# Nanobody variants against the putative protein adenylyltransferase MJ0435

The nanobody covered a surface of MJ0435 formed by an N-terminal helix, the loop and strand after it, and a strand at the C-terminus. This patch mixed hydrophobic side chains with charged ones.

Target sequence: MNINEIKRKIIPILLKHGVKRASIFGSYARNEQKETSDIDILVEFGEGKSLLDLVRLKYELEEVLGKEVDVLTYNSIHPLLKDRILNEAVDVL

Starting nanobody: QLQLVESGGGLVQAGGSMRLSCAASRNVDNYVMGWHRQAPGKQRELVAKIFEGFSLYADSVKGRFTISRDNTKNTVYLQMNSLKVEDTAVYYCAARDTGLGIDYWGQGTQVTVSS

Predicted structure:
Amino acid sequence: MNINEIKRKIIPILLKHGVKRASIFGSYARNEQKETSDIDILVEFGEGKSLLDLVRLKYELEEVLGKEVDVLTYNSIHPLLKDRILNEAVDVL
Amino acid sequence: QLQLVESGGGLVQAGGSMRLSCAASRNVDNYVMGWHRQAPGKQRELVAKIFEGFSLYADSVKGRFTISRDNTKNTVYLQMNSLKVEDTAVYYCAARDTGLGIDYWGQGTQVTVSS
């Protein structure tokens, strides 16, 4: 599954869950992924969203993609990794 | 090169309705289409997005605005109902290529809501 196929599959789910902005980072963004690689996604929610909403999004993404998905918000990026992650991120939404 | 042309803006009284159109110069099936707006002295803000029949709205317009598209005409619409003075802004059509993530913007159309 390539990054463009991933983007197409997840955009409807992201919109359904109220995600305003999203990017893919990590191995899929660097084109270094293996069959076992997790899919790393950054999201920005609209107002009124909680940690439970993030967990619900993660599980639906995993169901559709058939792979483990790590979902981070932009606020949750570790400061030491922020520049690297944002520089490699590929915009989705 | 995708070109976007907005139309349908103008002056409307509060409580009224207006429909904006965005004509695209080619097929946009693989684009996330949307509307943004910018009021004087404010930053541009998201109004609505649409992809494959799925849509998202800013909280300030939910229940009043509807985004839709006609793929046979490569046109995206924004139906605006129950308009308020705070909806006054320049409205921009936007498209994001799902492959490359490149953004395309129209020139904007003015919507003015008078009391």

None of these binders was made or assayed, and all structures and outcomes were computed. Residues are numbered sequentially along each chain, without an antibody numbering scheme. Each round edited the parent sequence, meaning the best nanobody up to that point, and was compared with it.

## Round 1: E52K + R96I

With E52K + R96I, computed binding went down sharply. In the parent, CDR3 Arg96 formed a salt bridge with target Asp91 and a hydrogen bond to the Leu93 backbone, while CDR2 Glu52 only grazed the target. An isoleucine side chain can make neither bond, a plausible cause, although the variant could not be placed reliably.

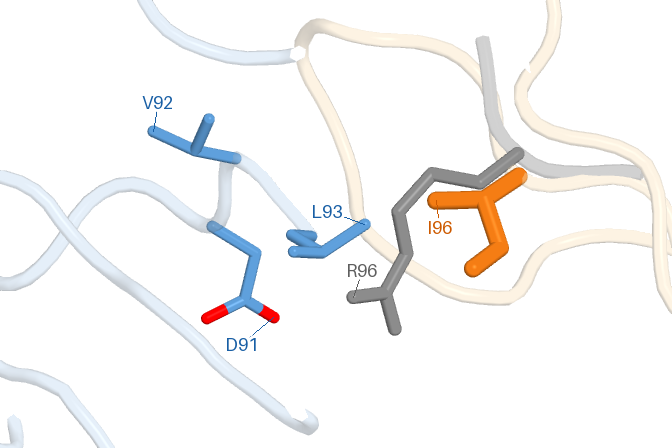
R96I beside target Asp91 and Leu93, with the old side chain in gray, the new one in orange and target residues in blue. Only one of the repeated predictions is pictured each time, with dashes for its possible hydrogen bonds; the discussion ignores those that don't recur across predictions.

## Round 2: R96E + T98V

R96E + T98V was predicted to destabilize the complex. CDR3 Thr98 had rested against target Ile11, its backbone hydrogen-bonded to Lys7. Valine is similar in size, whereas glutamate at 96 would face the like charge of target Asp91. With no dependable model of the complex, that repulsion remained an inference.

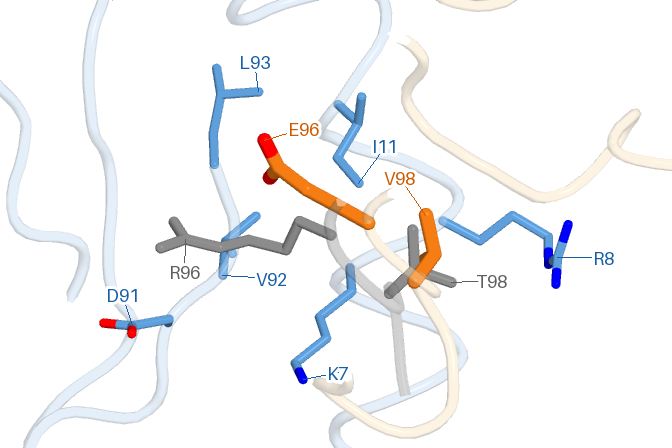
R96E + T98V with target Lys7, Ile11, Asp91 and Leu93.

## Round 3: K49W + L56Y

Computed binding fell steeply with K49W + L56Y. In CDR2, Lys49 had hydrogen-bonded to the backbone of target Lys20 and lain against Leu93, while binder Leu56 covered target Gly18 and Val19. The variant's position was uncertain, so either larger side chain could have been responsible.

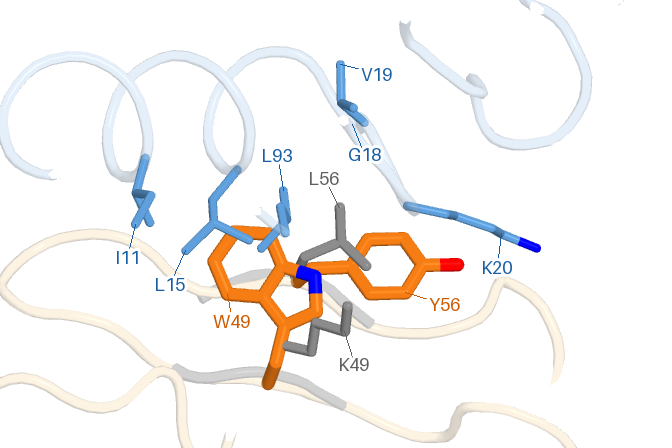
K49W + L56Y overlaid on the parent's pose, near target Gly18, Val19, Lys20 and Leu93.

## Round 4: V32D + F51Y

V32D + F51Y was predicted to destabilize the complex severely, and no clear binding mode emerged. CDR1 Val32 had contacted target Ile11 and Leu93, and CDR2 Phe51 had met target Ile11 and Pro12. Tyrosine preserves the ring, so the cost of burying aspartate among hydrophobic groups seemed the likelier problem.

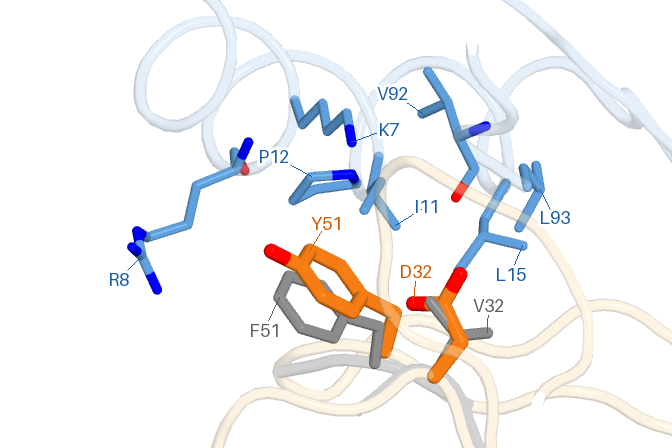
V32D + F51Y overlaid on the parent's pose, near target Ile11, Pro12 and Leu93.

## Round 5: K49F + E52M

K49F + E52M sent computed binding far down, leaving the geometry unresolved. Binder Glu52 had only brushed target Arg8 and Pro12, which pointed toward position 49. Like tryptophan before it, phenylalanine probably could not replace lysine's flexible reach to the backbone of target Lys20.

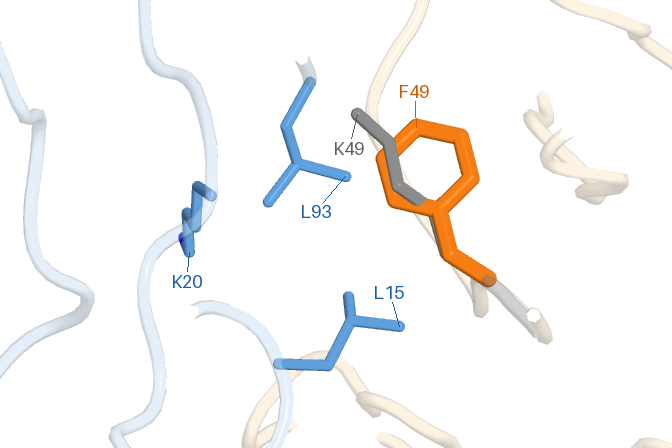
K49F overlaid on the parent's pose, near target Leu15, Lys20 and Leu93.

## Round 6: R96M + T98E

A large destabilization was predicted for R96M + T98E. Methionine kept much of arginine's length but lacked the charge that paired with target Asp91, and glutamate put an acid where binder Thr98 had touched target Ile11. Both may have hurt, though no trustworthy structure showed how.

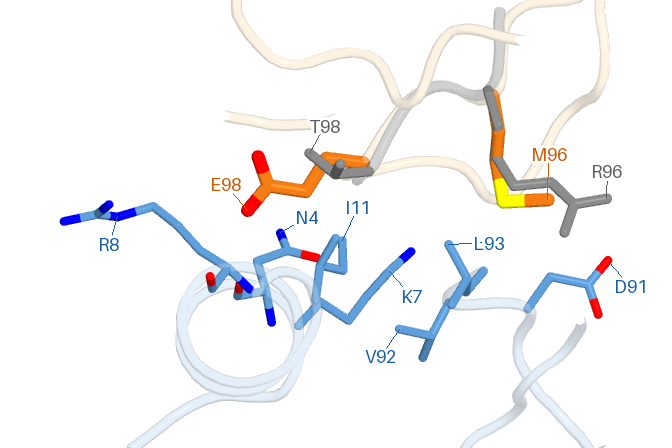
R96M + T98E with target Lys7, Ile11, Asp91 and Leu93.

## Round 7: R96N + T98Q

After R96N + T98Q, computed binding dropped heavily, and the nanobody had no well-defined placement. Both amides can form hydrogen bonds, but asparagine could not reproduce the salt bridge to target Asp91, and glutamine may have suited target Ile11 less well than compact threonine.

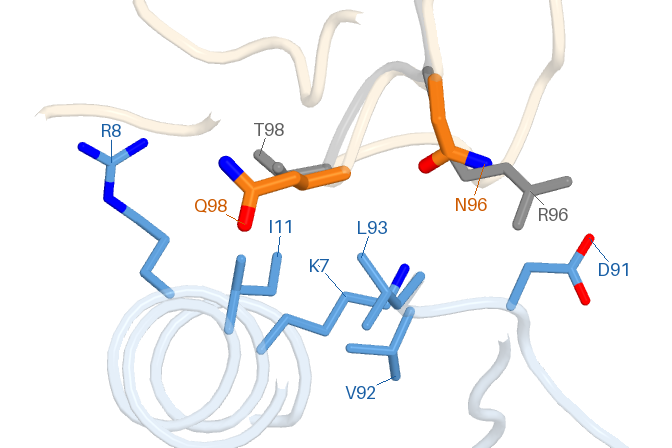
R96N + T98Q with target Lys7, Ile11 and Asp91.

## Round 8: L56R + G99D

L56R + G99D was predicted to destabilize the complex greatly. Charges replaced both the leucine over target Gly18 and Val19 and the CDR3 glycine whose backbone bonded to target Lys7. Without a reliable bound structure, the loss could not be assigned to either edit.

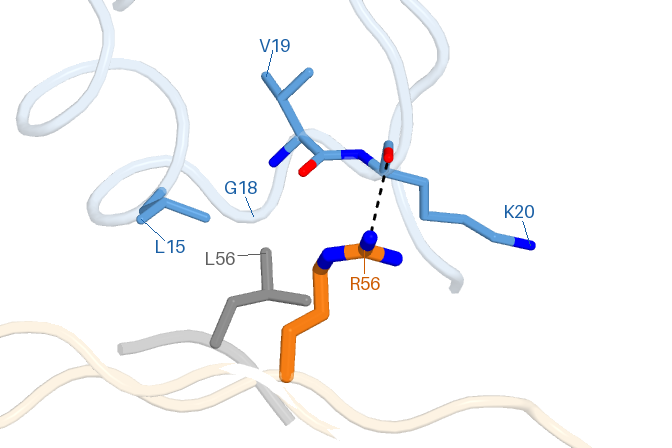
L56R with target Leu15, Gly18, Val19 and Lys20.

## Round 9: R96Q + G101M

Computed binding went down a long way with R96Q + G101M, and the new contacts could not be established. Glutamine removed the charge facing target Asp91. CDR3 Gly101 had made only marginal contact with target Lys7 and Asp91, but methionine there might have crowded or reshaped the loop.

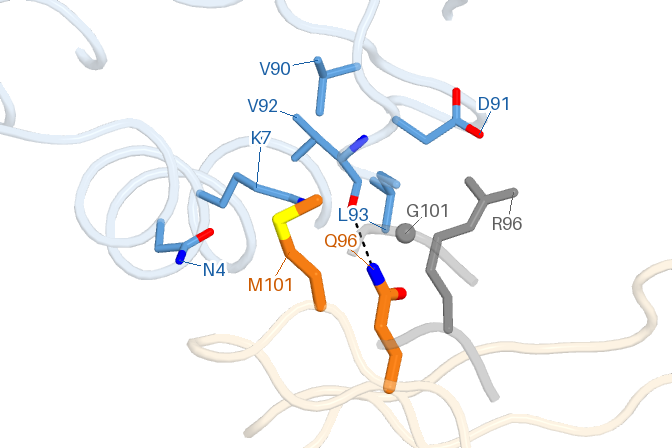
R96Q + G101M with target Lys7, Asp91 and Leu93.

## Round 10: F54R + G101M

For F54R + G101M, the prediction was a much less stable complex, of uncertain arrangement. CDR2 Phe54 had lain on target Pro12 and Leu15, a nonpolar stretch of helix that probably suited a ring better than arginine. G101M again came with a partner, so its own effect stayed unknown.

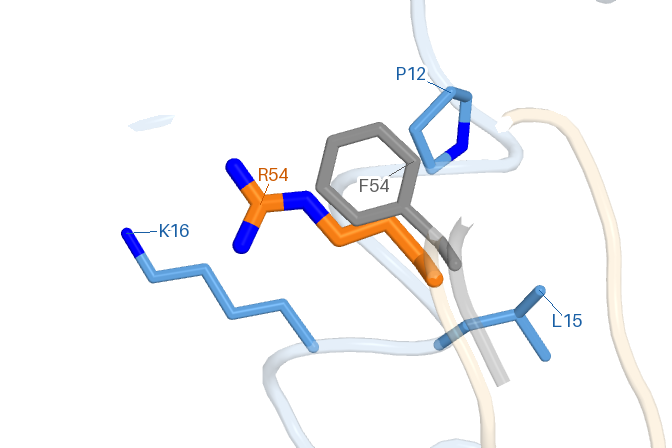
F54R with target Pro12, Leu15 and Lys16.

## Round 11: K49E + R96H

K49E + R96H lowered computed binding drastically and gave no convincing bound model. Glutamate could not donate lysine's hydrogen bond to the target Lys20 backbone, and short, mostly neutral histidine was probably a poor partner for target Asp91. The starting nanobody remained the parent sequence.

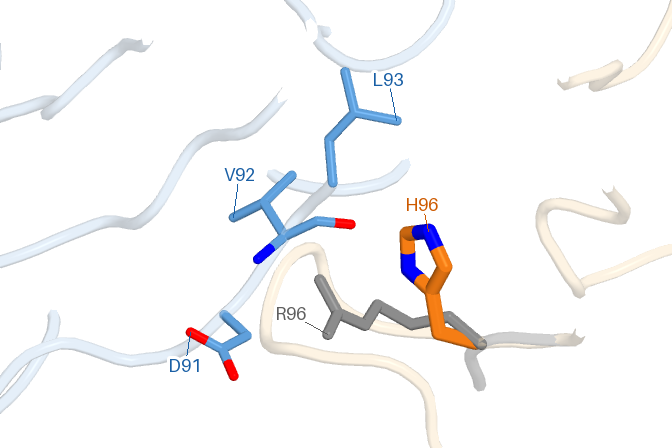
R96H overlaid on the parent's pose, near target Asp91, Val92 and Leu93.

## Round 12: N30D + F51Y

With N30D + F51Y, computed binding went up, and both edits entered the parent sequence. CDR1 Asn30 had hydrogen-bonded to target Arg8, whereas Asp30 packed against it and formed a salt bridge. Binder Tyr51 kept phenylalanine's contacts with target Ile11 and Pro12.

The new charge pair was the likelier source of the gain, though it was not isolated. The tolerance of tyrosine here also strengthened the case against V32D in round 4.

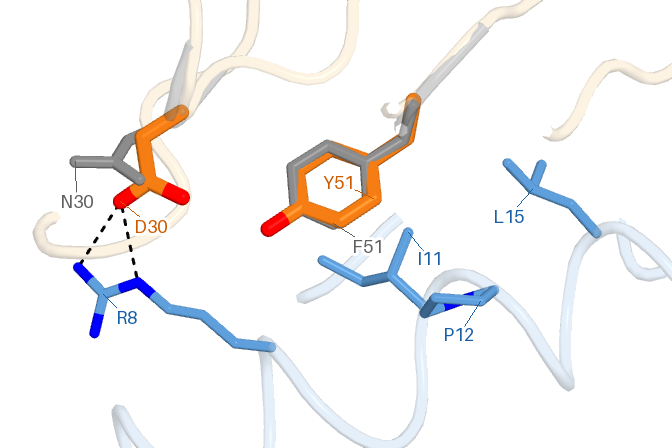
N30D + F51Y with target Arg8, Ile11 and Pro12.

## Round 13: D30Y + Y51E

D30Y + Y51E was predicted to destabilize the complex strongly. The edits removed the acid paired with target Arg8 and exchanged the ring on target Ile11 and Pro12 for a carboxylate. The variant could not be positioned with confidence, but the result suggested that negative charge helped only where it had a partner.

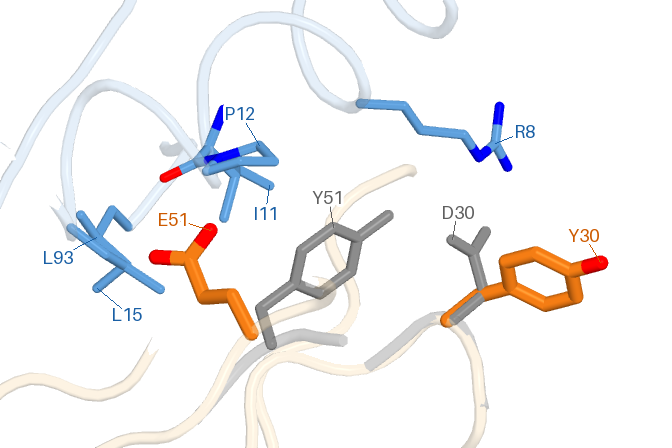
D30Y + Y51E overlaid on the parent's pose, near target Arg8, Ile11 and Pro12.

## Round 14: T98V + G99D

T98V + G99D was predicted to stabilize the complex, and the pair was carried forward. Binder Val98 retained the backbone bond to target Lys7 and the contact with Ile11, and added packing against Lys7. Binder Asp99 kept its own backbone bond to Lys7, touched target Asn4 and formed a salt bridge with Arg8.

Either the extra nonpolar contact or the charge pair could have helped. Both edits had appeared in losing variants, which suggested that R96E and L56R had driven the losses in rounds 2 and 8, although the parent differed then.

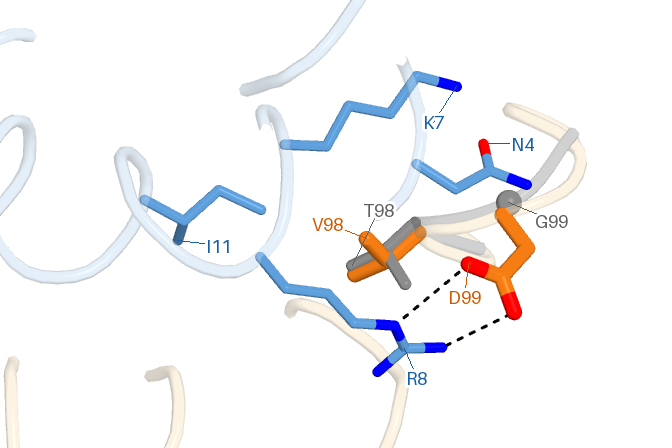
T98V + G99D with target Asn4, Lys7, Arg8 and Ile11.

## Round 15: L56Y + D99G

Computed binding rose with L56Y + D99G, and this variant became the parent sequence. Binder Leu56 had contacted target Leu15, Gly18, Val19 and Lys20. Tyrosine gave up Leu15, kept the others and reached target Gly46 in another loop. Returning to Gly99 preserved the backbone bond to target Lys7 but lost the Asn4 contact and that position's salt bridge to Arg8.

The ring's longer reach may have outweighed those losses, or Asp99 may have contributed little. In hindsight, K49W looked the more probable culprit in round 3.

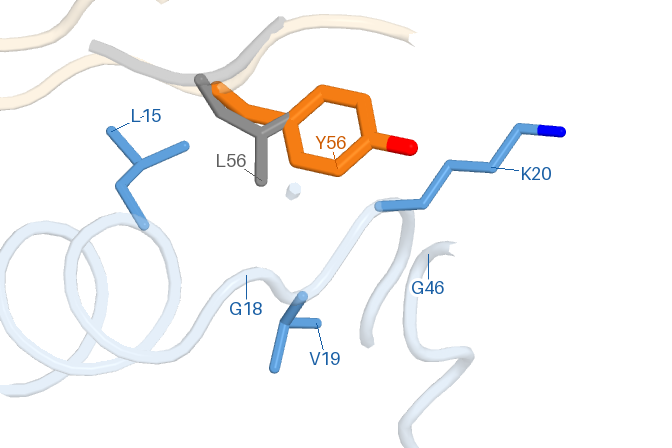
L56Y with target Leu15, Gly18, Val19, Lys20 and Gly46.

## Round 16: Y51R + F54I

Y51R + F54I brought computed binding down sharply, with no settled orientation on the target. Binder Tyr51 had covered target Ile11 and Pro12, and binder Phe54 had spanned target Pro12, Leu15 and Lys16. A charged chain and a smaller, branched one probably could not reproduce the broad contact of the rings.

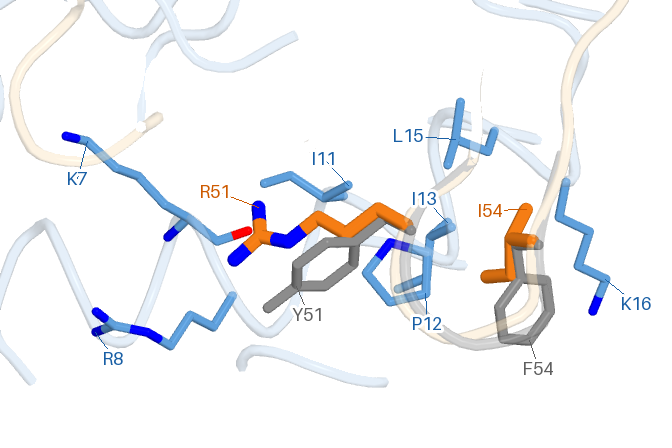
Y51R + F54I overlaid on the parent's pose, near target Ile11, Pro12, Leu15 and Lys16.

## Round 17: D30Q + R96F

Destabilization was predicted for D30Q + R96F. Binder Gln30 replaced the salt bridge to target Arg8 with side-chain and backbone hydrogen bonds. Binder Phe96 lay against target Asp91 and Val92 without arginine's salt bridge, and binder Val98 gained contact with Arg8. These neutral contacts apparently did not make up for the lost charge pairs.

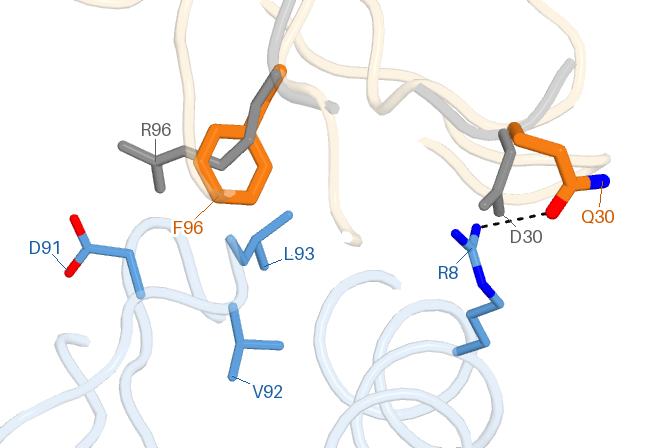
D30Q + R96F with target Arg8, Asp91 and Val92.

## Round 18: S55D + Y56R

Computed binding went far down with S55D + Y56R. CDR2 position 55 scarcely met target Leu15 before or after. Binder Arg56 still lay on target Gly18, Val19 and Lys20 and added hydrogen bonds to the Gly18 and Val19 backbone, but no longer reached Gly46.

Elsewhere, binder Leu46, Lys49 and Phe54 lost their packing against target Lys20, Leu93 and Lys16, respectively. The new hydrogen bonds seemed to come with a looser fit across the neighboring interface.

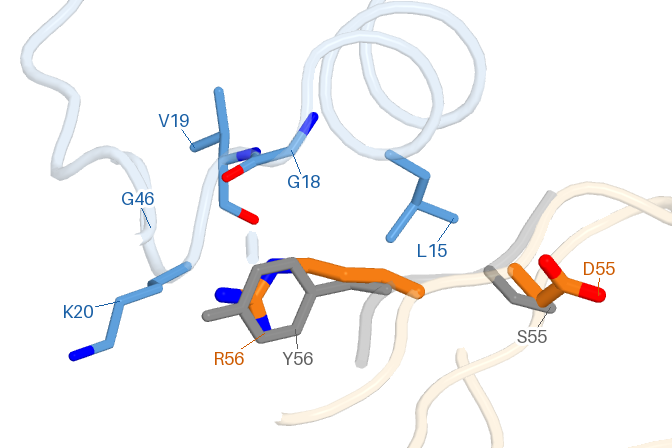
S55D + Y56R with target Leu15, Gly18, Val19, Lys20 and Gly46.

## N30D + F51Y + L56Y + T98V

The best design was the round 15 variant, whose predicted binding ranked far above that of the start.

Final nanobody: QLQLVESGGGLVQAGGSMRLSCAASRNVDDYVMGWHRQAPGKQRELVAKIYEGFSYYADSVKGRFTISRDNTKNTVYLQMNSLKVEDTAVYYCAARDVGLGIDYWGQGTQVTVSS

Its interface was modelled with confidence and included framework contacts, with binder Leu46 against target Lys20 and binder Asp59 against target Glu47. The latter put like charges close together, a possible liability that no round examined.

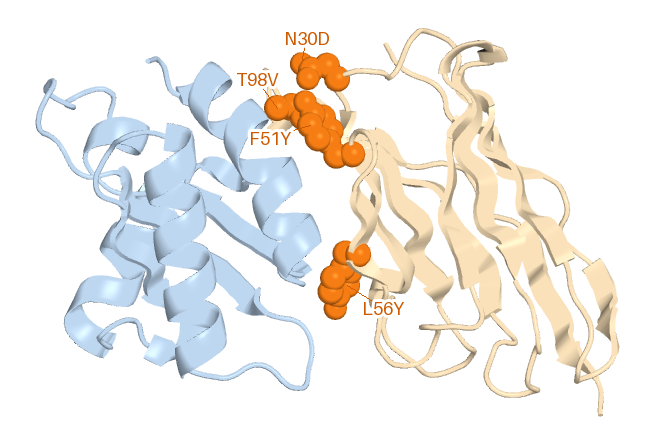
The whole final complex, with the target in pale blue, the binder in pale orange and side chains that differ from the start as orange spheres.

## What the predictions favored

Because edits came in pairs, the preferences at single positions were inferred. Over the target's nonpolar patch of Ile11, Pro12, Leu15 and Leu93, the predictions favored compact valines at binder positions 32 and 98 and aromatic rings at 51 and 54. Tyrosine at 56 extended the interface from target Gly18, Val19 and Lys20 to Gly46.

Charged binder residues were favored where they had a specific partner: Asp30 with target Arg8, Arg96 with target Asp91, and Lys49 with the backbone of target Lys20. The backbone at binder positions 98 and 99 held target Lys7, and glycine sufficed at 99.

The predictions argued against acids at binder positions 32, 51 and 98, arginine at 51, 54 and 56, aromatic or acidic replacements for Lys49, and giving up the salt bridges at 30 and 96.